The target was the toxin HicA.

Target sequence: MPKLPAIKPNDVIKALEKAGFVKVRSKGSHIQYKKGNLLVTIPFHNRDLNKSTLASILRQAQMTGEEHKNLL

Starting minibinder sequence: MPDMANMSPGERREAEESMELFRAMISFLRNVRRQQRREGKAREGDRFVRKIGRKFAELLPGYEFSPRRERFVRAQQ

Backbone model:
Amino acid sequence: MPKLPAIKPNDVIKALEKAGFVKVRSKGSHIQYKKGNLLVTIPFHNRDLNKSTLASILRQAQMTGEEHKNLL
Amino acid sequence: MPDMANMSPGERREAEESMELFRAMISFLRNVRRQQRREGKAREGDRFVRKIGRKFAELLPGYEFSPRRERFVRAQQ
């Protein structure tokens, strides 16, 4: 009866779409979403995301390409 | 992080990663809610944020999502 407690790539994809991101390409085992200057790459699999991967995805969703470059 | 002095290096790193994720989740959920409100879907957006917030809490042992405050809070014992 209880649902799976973990976060999968599809859960993040649905959230990104509701946040206004649009799918722009699929490349092998990854899917890419875009909103303005923000670009997010998500692994495409049916397994749970670990904390590090999820954090990276969420961080990308808040950074612009310009901001990303300035941090390097 | 109530007691950093008693944590092993591994426990400290785990706690730091959880805090990063917590901050990122809050910011992301606010963006979802904002966009849904712009689309005229405020109630659907709030419902989704609550649902996703509870799922995110499963990745943060010792924390739970507070729908009223739209933030993660330390779980009571």
């Amino acid at each position: 009866m209880p649902k799976l407690p973990a976060i999968k790539p599809n859960d993040v994809i649905k959230a990104l779409e509701k946040a206004g991101f649009v799918k722009v390409r699929s490349k092998g085992s990854h899917i890419q979403y875009k909103k303005g200057n923000l670009l997010v790459t998500i692994p495409f699999h049916n397994r749970d995301l670990n904390k590090s991967t999820l954090a990276s995805i969420l961080r990308q969703a808040q950074m612009t390409g310009e901001e990303h470059k300035n941090l390097l | 992080m109530p007691d950093m002095a008693n944590m092993s290096p591994g426990e400290r790193r785990e706690a730091e990663e959880s805090m990063e994720l917590f901050r990122a989740m809050i910011s992301f959920l606010r963006n979802v809610r904002r966009q849904q409100r712009r689309e005229g879907k405020a109630r659907e957006g709030d419902r989704f944020v609550r649902k996703i917030g509870r799922k995110f809490a499963e990745l943060l042992p010792g924390y739970e999502f507070s729908p009223r405050r739209e933030r993660f809070v330390r779980a009571q014992q």

None of these binders was made or tested; all structures and binding effects were computed predictions.

## Variant 1: Q36A

The swap Q36A sharply reduced predicted binding relative to the starting design, which served as the parent sequence. The binder's Gln36, on helix 1, had lain against the target's Lys18 and hydrogen-bonded to its backbone. With alanine, the binder could not be placed reliably on HicA, plausibly because a methyl group offered neither the reach nor the amide of glutamine.

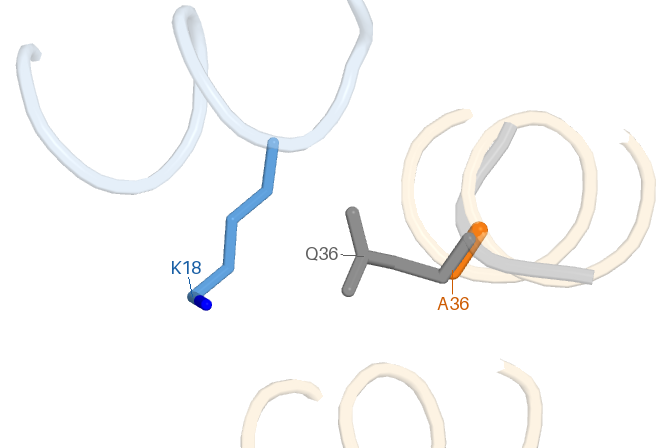
Q36A is overlaid on the parent pose near target Lys18, with the old side chain gray, the new one orange and the target residue blue. These views use one predicted model apiece and draw its polar contacts as dashes; the text follows the consensus of the predictions, so the two can differ.

## Variant 2: Q36N

With Q36N, the binder was predicted to bind far worse. Asparagine kept an amide but was one methylene shorter, and no trustworthy complex emerged. That suggested the length of the binder's Gln36, which let it rest against target Lys18, mattered alongside its hydrogen bond.

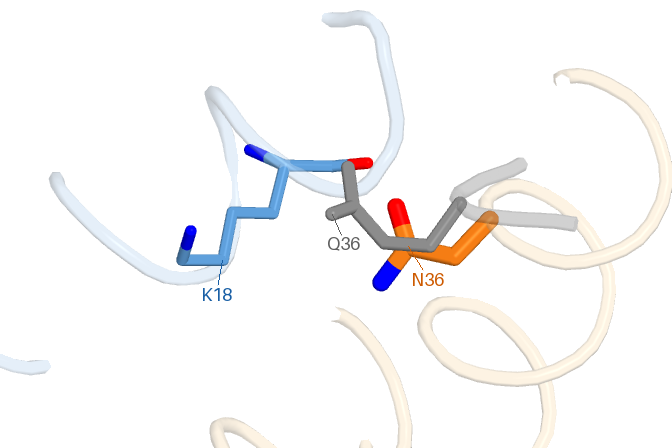
Q36N is superimposed on the parent pose beside target Lys18.

## Variant 3: F28I

F28I caused a large reduction in predicted binding. The binder's Phe28, on helix 1, had nestled among the target's Ala15, Leu16, Leu58 and Ala61. The variant had no dependable binding geometry to inspect, but isoleucine probably covered this hydrophobic patch less well than the broad aromatic ring.

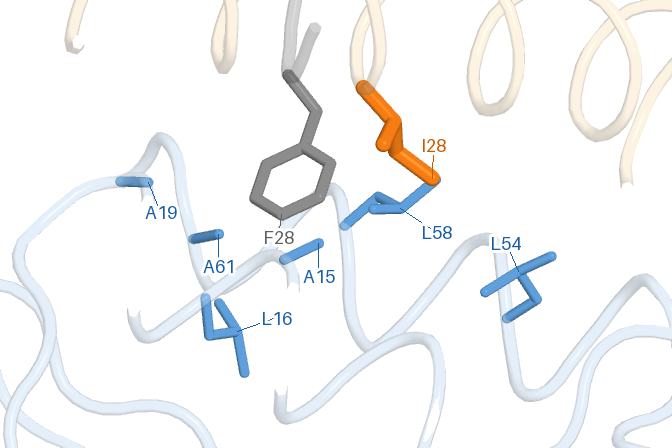
F28I is overlaid on the parent pose among target Ala15, Leu16, Leu58 and Ala61.

## Variant 4: Q35E

Predicted binding was reduced by Q35E. On binder helix 1, Gln35 had rested against the target's Lys18, Ala19 and Gly20. Glutamate kept the Ala19 contact and formed a salt bridge with target Lys35, but let go of Lys18 and Gly20. The new charge pair apparently did not repay the lost packing.

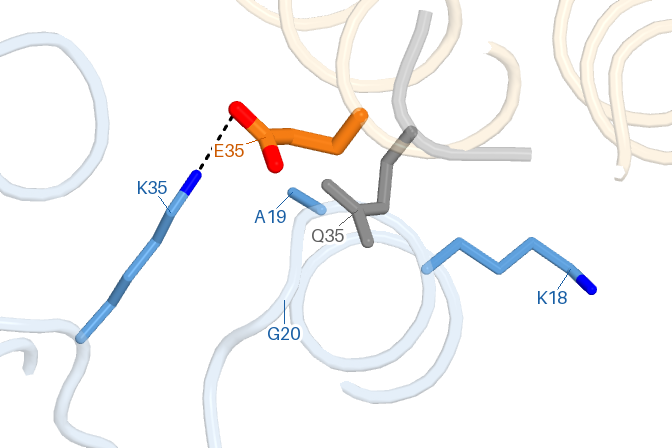
Q35E is shown with target Lys18, Ala19, Gly20 and Lys35.

## Variant 5: A24V

A24V left predicted binding essentially unchanged. Like alanine at this helix 1 position, valine touched the target's Leu58. A backbone hydrogen bond to target Gln62 appeared, and the binder's Val32 reached target Lys18, but these additions brought no clear benefit. The starting design remained the parent sequence.

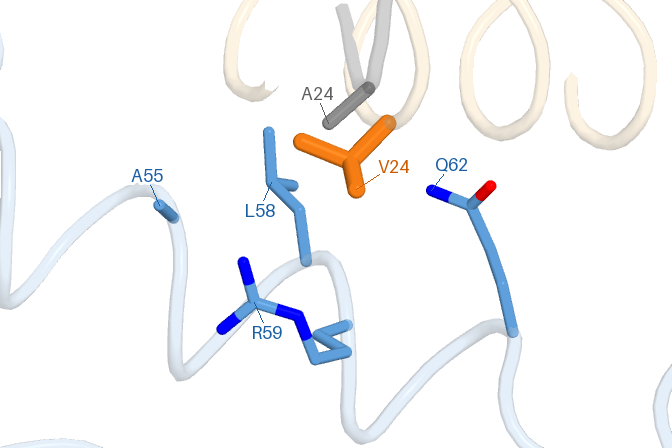
A24V appears with target Ala55, Leu58, Arg59 and Gln62.

## Variant 6: S18K, E20D, Q36N, E58Y

Together, S18K, E20D, Q36N and E58Y greatly reduced predicted binding. In the parent sequence, Ser18 had hydrogen-bonded to target Lys51, Glu20 had paired with target Arg59, Gln36 had held target Lys18, and Glu58 on helix 2 had touched target Pro5. The variant found no convincing placement. Q36N had been very damaging alone, so the other swaps could not be judged.

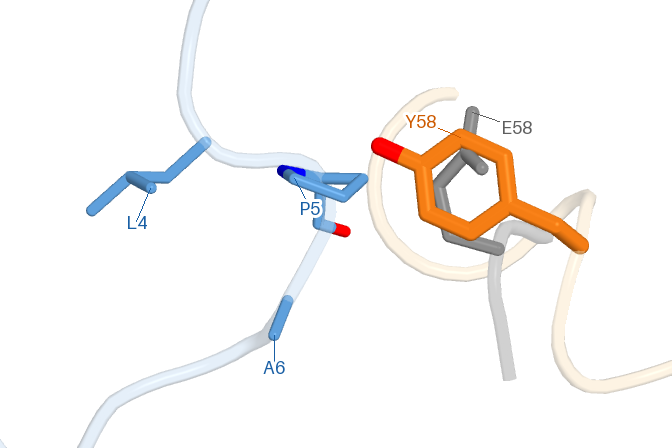
E58Y is laid onto the parent pose near target Leu4, Pro5 and Ala6.

## Variant 7: L21N, F28M, Q36Y, E58L

The variant carrying L21N, F28M, Q36Y and E58L was predicted to bind much worse, and its position on HicA was uncertain. The binder's Leu21 had fitted against target Lys51, Leu54 and Ala55, a largely nonpolar surface that probably suited asparagine poorly. However, the binder's Phe28, Gln36 and Glu58 had also contacted the target, so no single swap could be blamed.

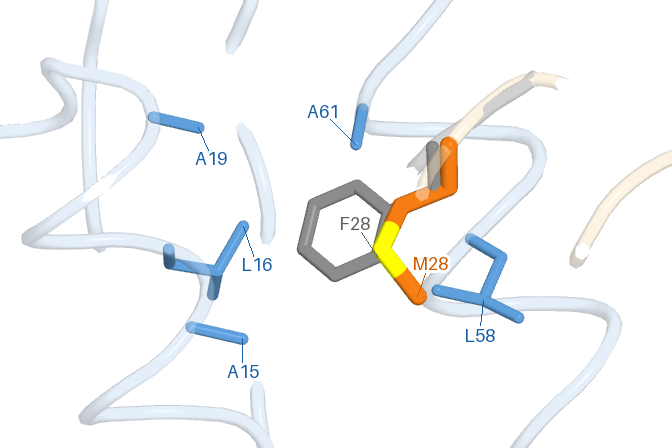
F28M is superimposed on the parent pose amid target Ala15, Leu16, Leu58 and Ala61.

## Variant 8: A24L

A24L improved predicted binding. Where the binder's alanine had touched only target Leu58, leucine spread across Ala55, Leu58 and Arg59, with a backbone hydrogen bond to Gln62. Valine had made that bond too without benefit, so leucine's longer hydrophobic reach was the likelier explanation. This variant became the parent sequence.

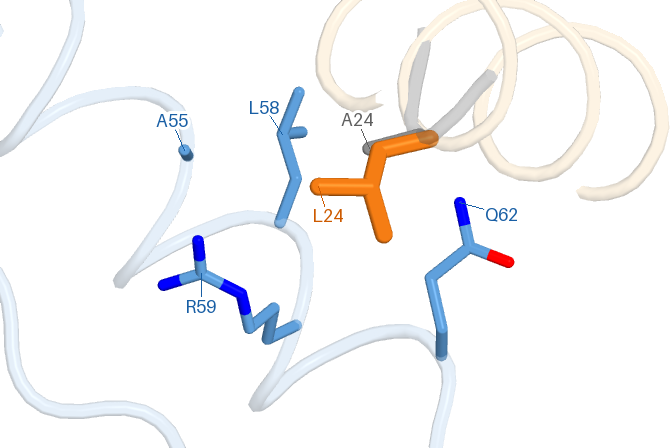
A24L is shown against target Ala55, Leu58, Arg59 and Gln62.

## Variant 9: S27P, Q36N

Pairing S27P with Q36N reduced predicted binding relative to the new parent sequence. The binder's Ser27 had hydrogen-bonded to target Gln62, whereas proline merely leaned on it and may have strained helix 1. Asn36 kept the hydrogen bond to the backbone of target Lys18 but no longer packed against that residue. The binder's Phe28 gained target Ala19, while its Phe48 lost target Lys14. Either swap could have contributed.

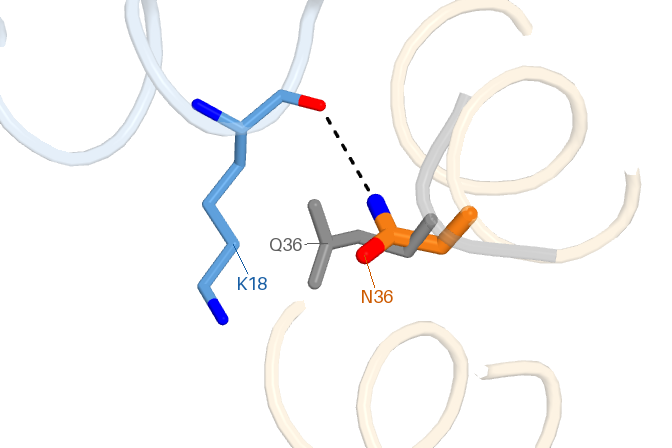
Q36N is drawn next to target Lys18.

## Variant 10: Q35I, K55Y

Predicted binding fell steeply with Q35I and K55Y. On binder helix 2, Lys55 had formed a salt bridge with the target's Asp11, touched its Ile7 and hydrogen-bonded to its Ala6 backbone. Tyrosine could not supply that charge, and isoleucine may have disturbed the fit of binder position 35 against target Lys18, Ala19 and Gly20. No reliable complex was available to separate these explanations.

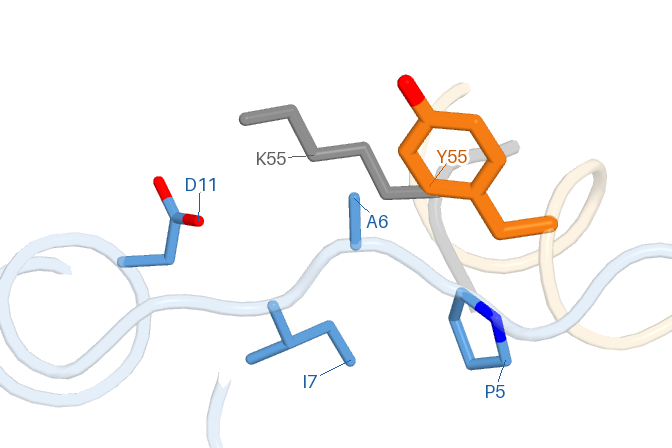
K55Y appears beside target Pro5, Ala6, Ile7 and Asp11.

## Variant 11: L21V, F28T, Q35F, L59F

After L21V, F28T, Q35F and L59F, predicted binding was about the same. The binder's Val21 traded target Lys51 for Leu4. Its Thr28 kept only Leu58 from the target's hydrophobic patch but hydrogen-bonded to Gln62, and its Phe35 lost target Lys18.

On helix 2, Phe59 settled against target Lys3, Leu4 and Pro5, whereas leucine had only grazed HicA, and Phe56 lost target Leu54. The binder's Met7 and Ala15 also met target Met1, and its Glu14 made a backbone hydrogen bond with target Lys51. Gains and losses seemed to cancel, and the swaps were not kept.

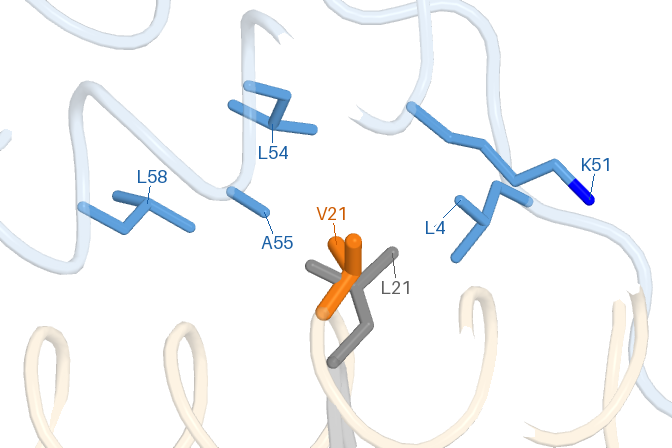
L21V is shown with target Leu4, Lys51, Leu54, Ala55 and Leu58.

## Variant 12: F28I

F28I, this time in the parent sequence containing Leu24, severely reduced predicted binding. The binder's ring had again covered target Ala15, Leu16, Leu58 and Ala61, and isoleucine gave no credible docked structure. The extra packing from Leu24, one helical turn away, was apparently too little to compensate.

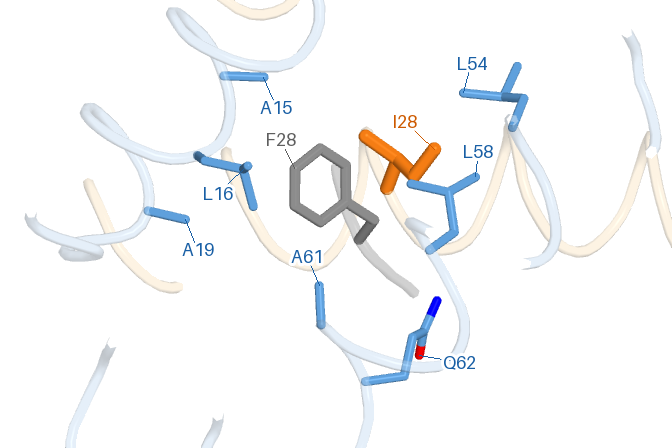
F28I is laid onto the parent pose near target Ala15, Leu16, Leu58, Ala61 and Gln62.

## Variant 13: F22M

The F22M variant was predicted to bind better. Neither phenylalanine nor methionine at this helix 1 position made a lasting contact with HicA, so the contacts did not explain the gain. Met22 joined Leu24 in the parent sequence.

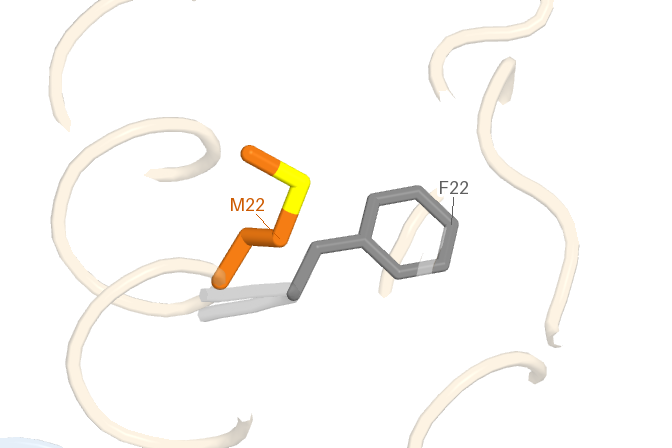
F22M is shown with no target residue close enough to be drawn.

## Variant 14: Q36E, R38M, I52R, K55L

Combining Q36E, R38M, I52R and K55L reduced predicted binding drastically and left the binder without a well-defined placement. Its Arg38 had only brushed target Asn70, and its Ile52 had skimmed target Ile7 and Asp11. Firmer links had run from Gln36 to target Lys18 and from Lys55 to target Asp11. Disrupting that hydrogen bond and salt bridge was a plausible cause, though neither swap was isolated.

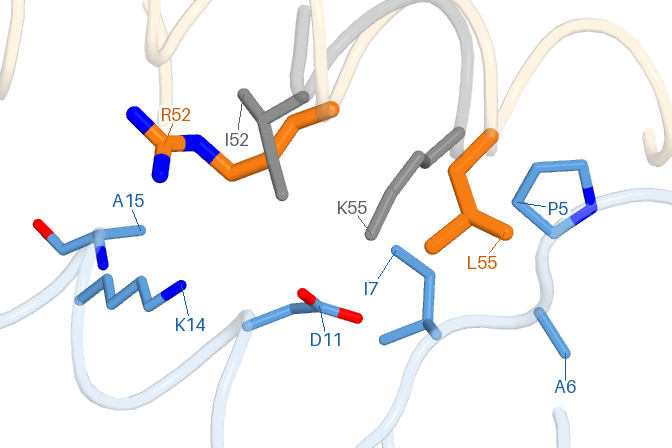
K55L and I52R are overlaid on the parent pose near target Ile7, Asp11 and Lys14.

## Variant 15: I52L, F56A

Predicted binding was improved by I52L and F56A, both on helix 2. Leu52 sat against target Ile7, which isoleucine had scarcely reached, while Ala56 gave up the ring's contacts with target Ile7 and Leu54. On binder helix 1, Met25 gained target Leu54, Ser27 hydrogen-bonded to the backbone of target Met63, and Phe28 shifted from target Ala61 to Met63.

Removing a bulky ring may have let the helices settle more favorably, but the credit belonged to the pair. Both swaps were carried forward.

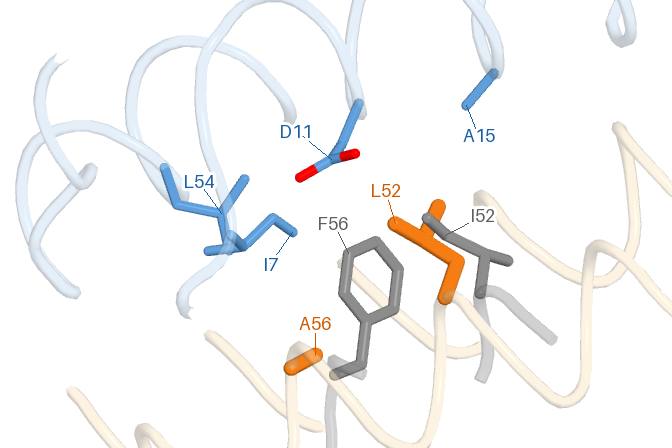
I52L and F56A appear with target Ile7, Asp11, Ala15 and Leu54.

## Variant 16: S27L

S27L made no appreciable difference to predicted binding. Leucine gave up serine's hydrogen bond to target Met63 and only grazed target Gln62. The binder's Phe28 and Asn31 also lost Met63, although Phe28 regained target Ala61. The serine's bond therefore seemed dispensable, and the parent sequence stayed as it was.

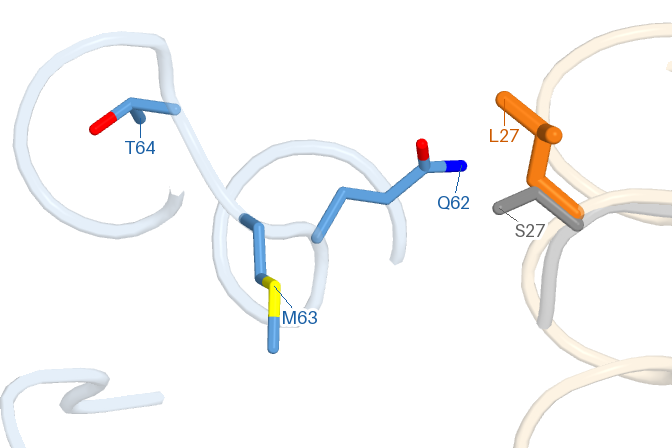
S27L is drawn beside target Gln62, Met63 and Thr64.

## Variant 17: S27L, N31M, E58Q, P67L

With S27L, N31M, E58Q and P67L, the binder was predicted to bind better. Its Asn31 had touched target Met63, whereas Met31 lay against the hydrophobic target residues Ala19 and Phe21. Its Glu58 had rested on target Leu4, whereas Gln58, whose amide could donate hydrogen bonds, engaged the backbone of Leu4 and Pro5. Elsewhere in the binder, Phe28 returned from target Met63 to Ala61, Leu52 gained target Asp11, and Lys55 gained target Leu4.

Leu27 hardly met HicA and had been neutral alone, while Leu67, in a binder loop, made no persistent contact. Met31 and Gln58 were thus the likeliest contributors, although neither was tried separately. All four swaps entered the parent sequence.

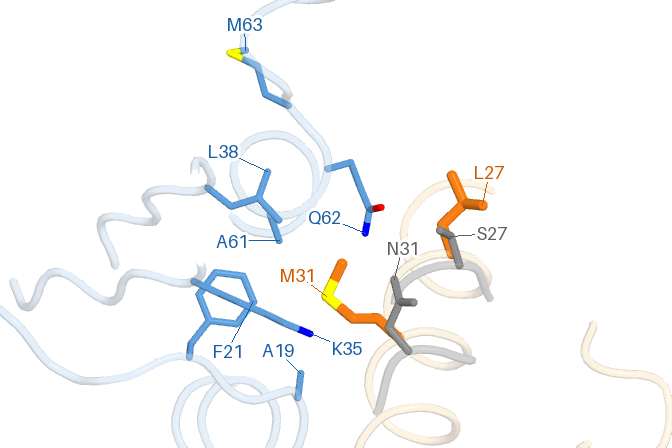
N31M and S27L are shown with target Ala19, Phe21, Ala61, Gln62 and Met63.

## Variant 18: L59R

L59R strongly reduced predicted binding. On binder helix 2, Leu59 had lain against target Asn50 and Lys51, but arginine touched target Ala6 instead. The salt bridge from binder Glu20 to target Arg59 vanished, as did the contacts of Met31 with target Phe21 and Lys55 with target Leu4, though Leu24 gained a backbone hydrogen bond to target Gln62. A positive charge near target Lys51 may have unsettled the wider interface. The swap was dropped.

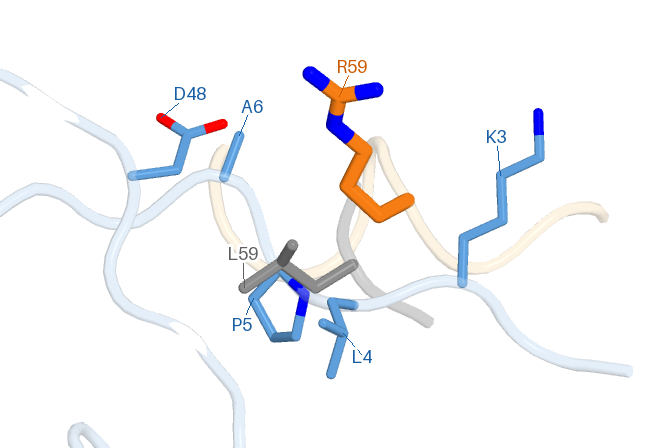
L59R is shown with the parent binder laid onto the new pose, near target Lys3, Leu4, Pro5, Ala6 and Asp48.

## The overall result

Variant 17 was the best design, predicted to bind far better than the start and with a confidently modelled interface. It carried F22M, A24L, S27L, N31M, I52L, F56A, E58Q and P67L.

Final sequence: MPDMANMSPGERREAEESMELMRLMILFLRMVRRQQRREGKAREGDRFVRKLGRKAAQLLPGYEFSLRRERFVRAQQ

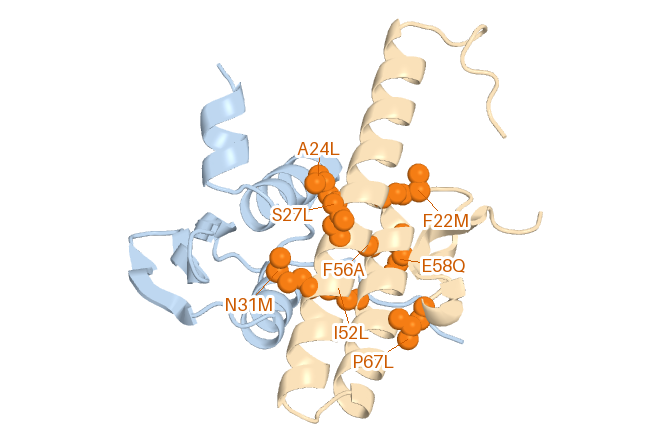
The whole final complex shows HicA in pale blue and the binder in pale orange, with side chains that differ from the start as orange spheres.

## What HicA wanted from a binder

The predictions favored a hydrophobic stripe along binder helix 1. Leu21, Leu24 and Met25 covered the target helix around Leu54, Ala55 and Leu58, with leucine outperforming smaller residues at position 24. Phe28 spanned target Ala15, Leu16, Leu58 and Ala61, and Met31 extended the stripe to target Ala19 and Phe21. On helix 2, the favored design placed Phe48 against target Lys14, Ala15 and Lys18, paired Leu52 with a small Ala56, and kept position 59 nonpolar. Methionine was preferred at binder position 22 for reasons the contacts did not reveal.

Around this core, the predictions favored glutamine at binder positions 35 and 36 near target Lys18, and a positive Lys55 opposite target Asp11. The best design also paired Glu14 with target Lys51 and Glu20 with target Arg59, and offered Gln58 to the backbone of the target's N-terminal loop.

The clearest things to avoid in the binder were shortening Gln36, isoleucine at position 28, glutamate at 35 and arginine at 59. Proline at 27 and uncharged replacements for Lys55 also looked unfavorable for predicted binding, though they appeared only alongside other swaps.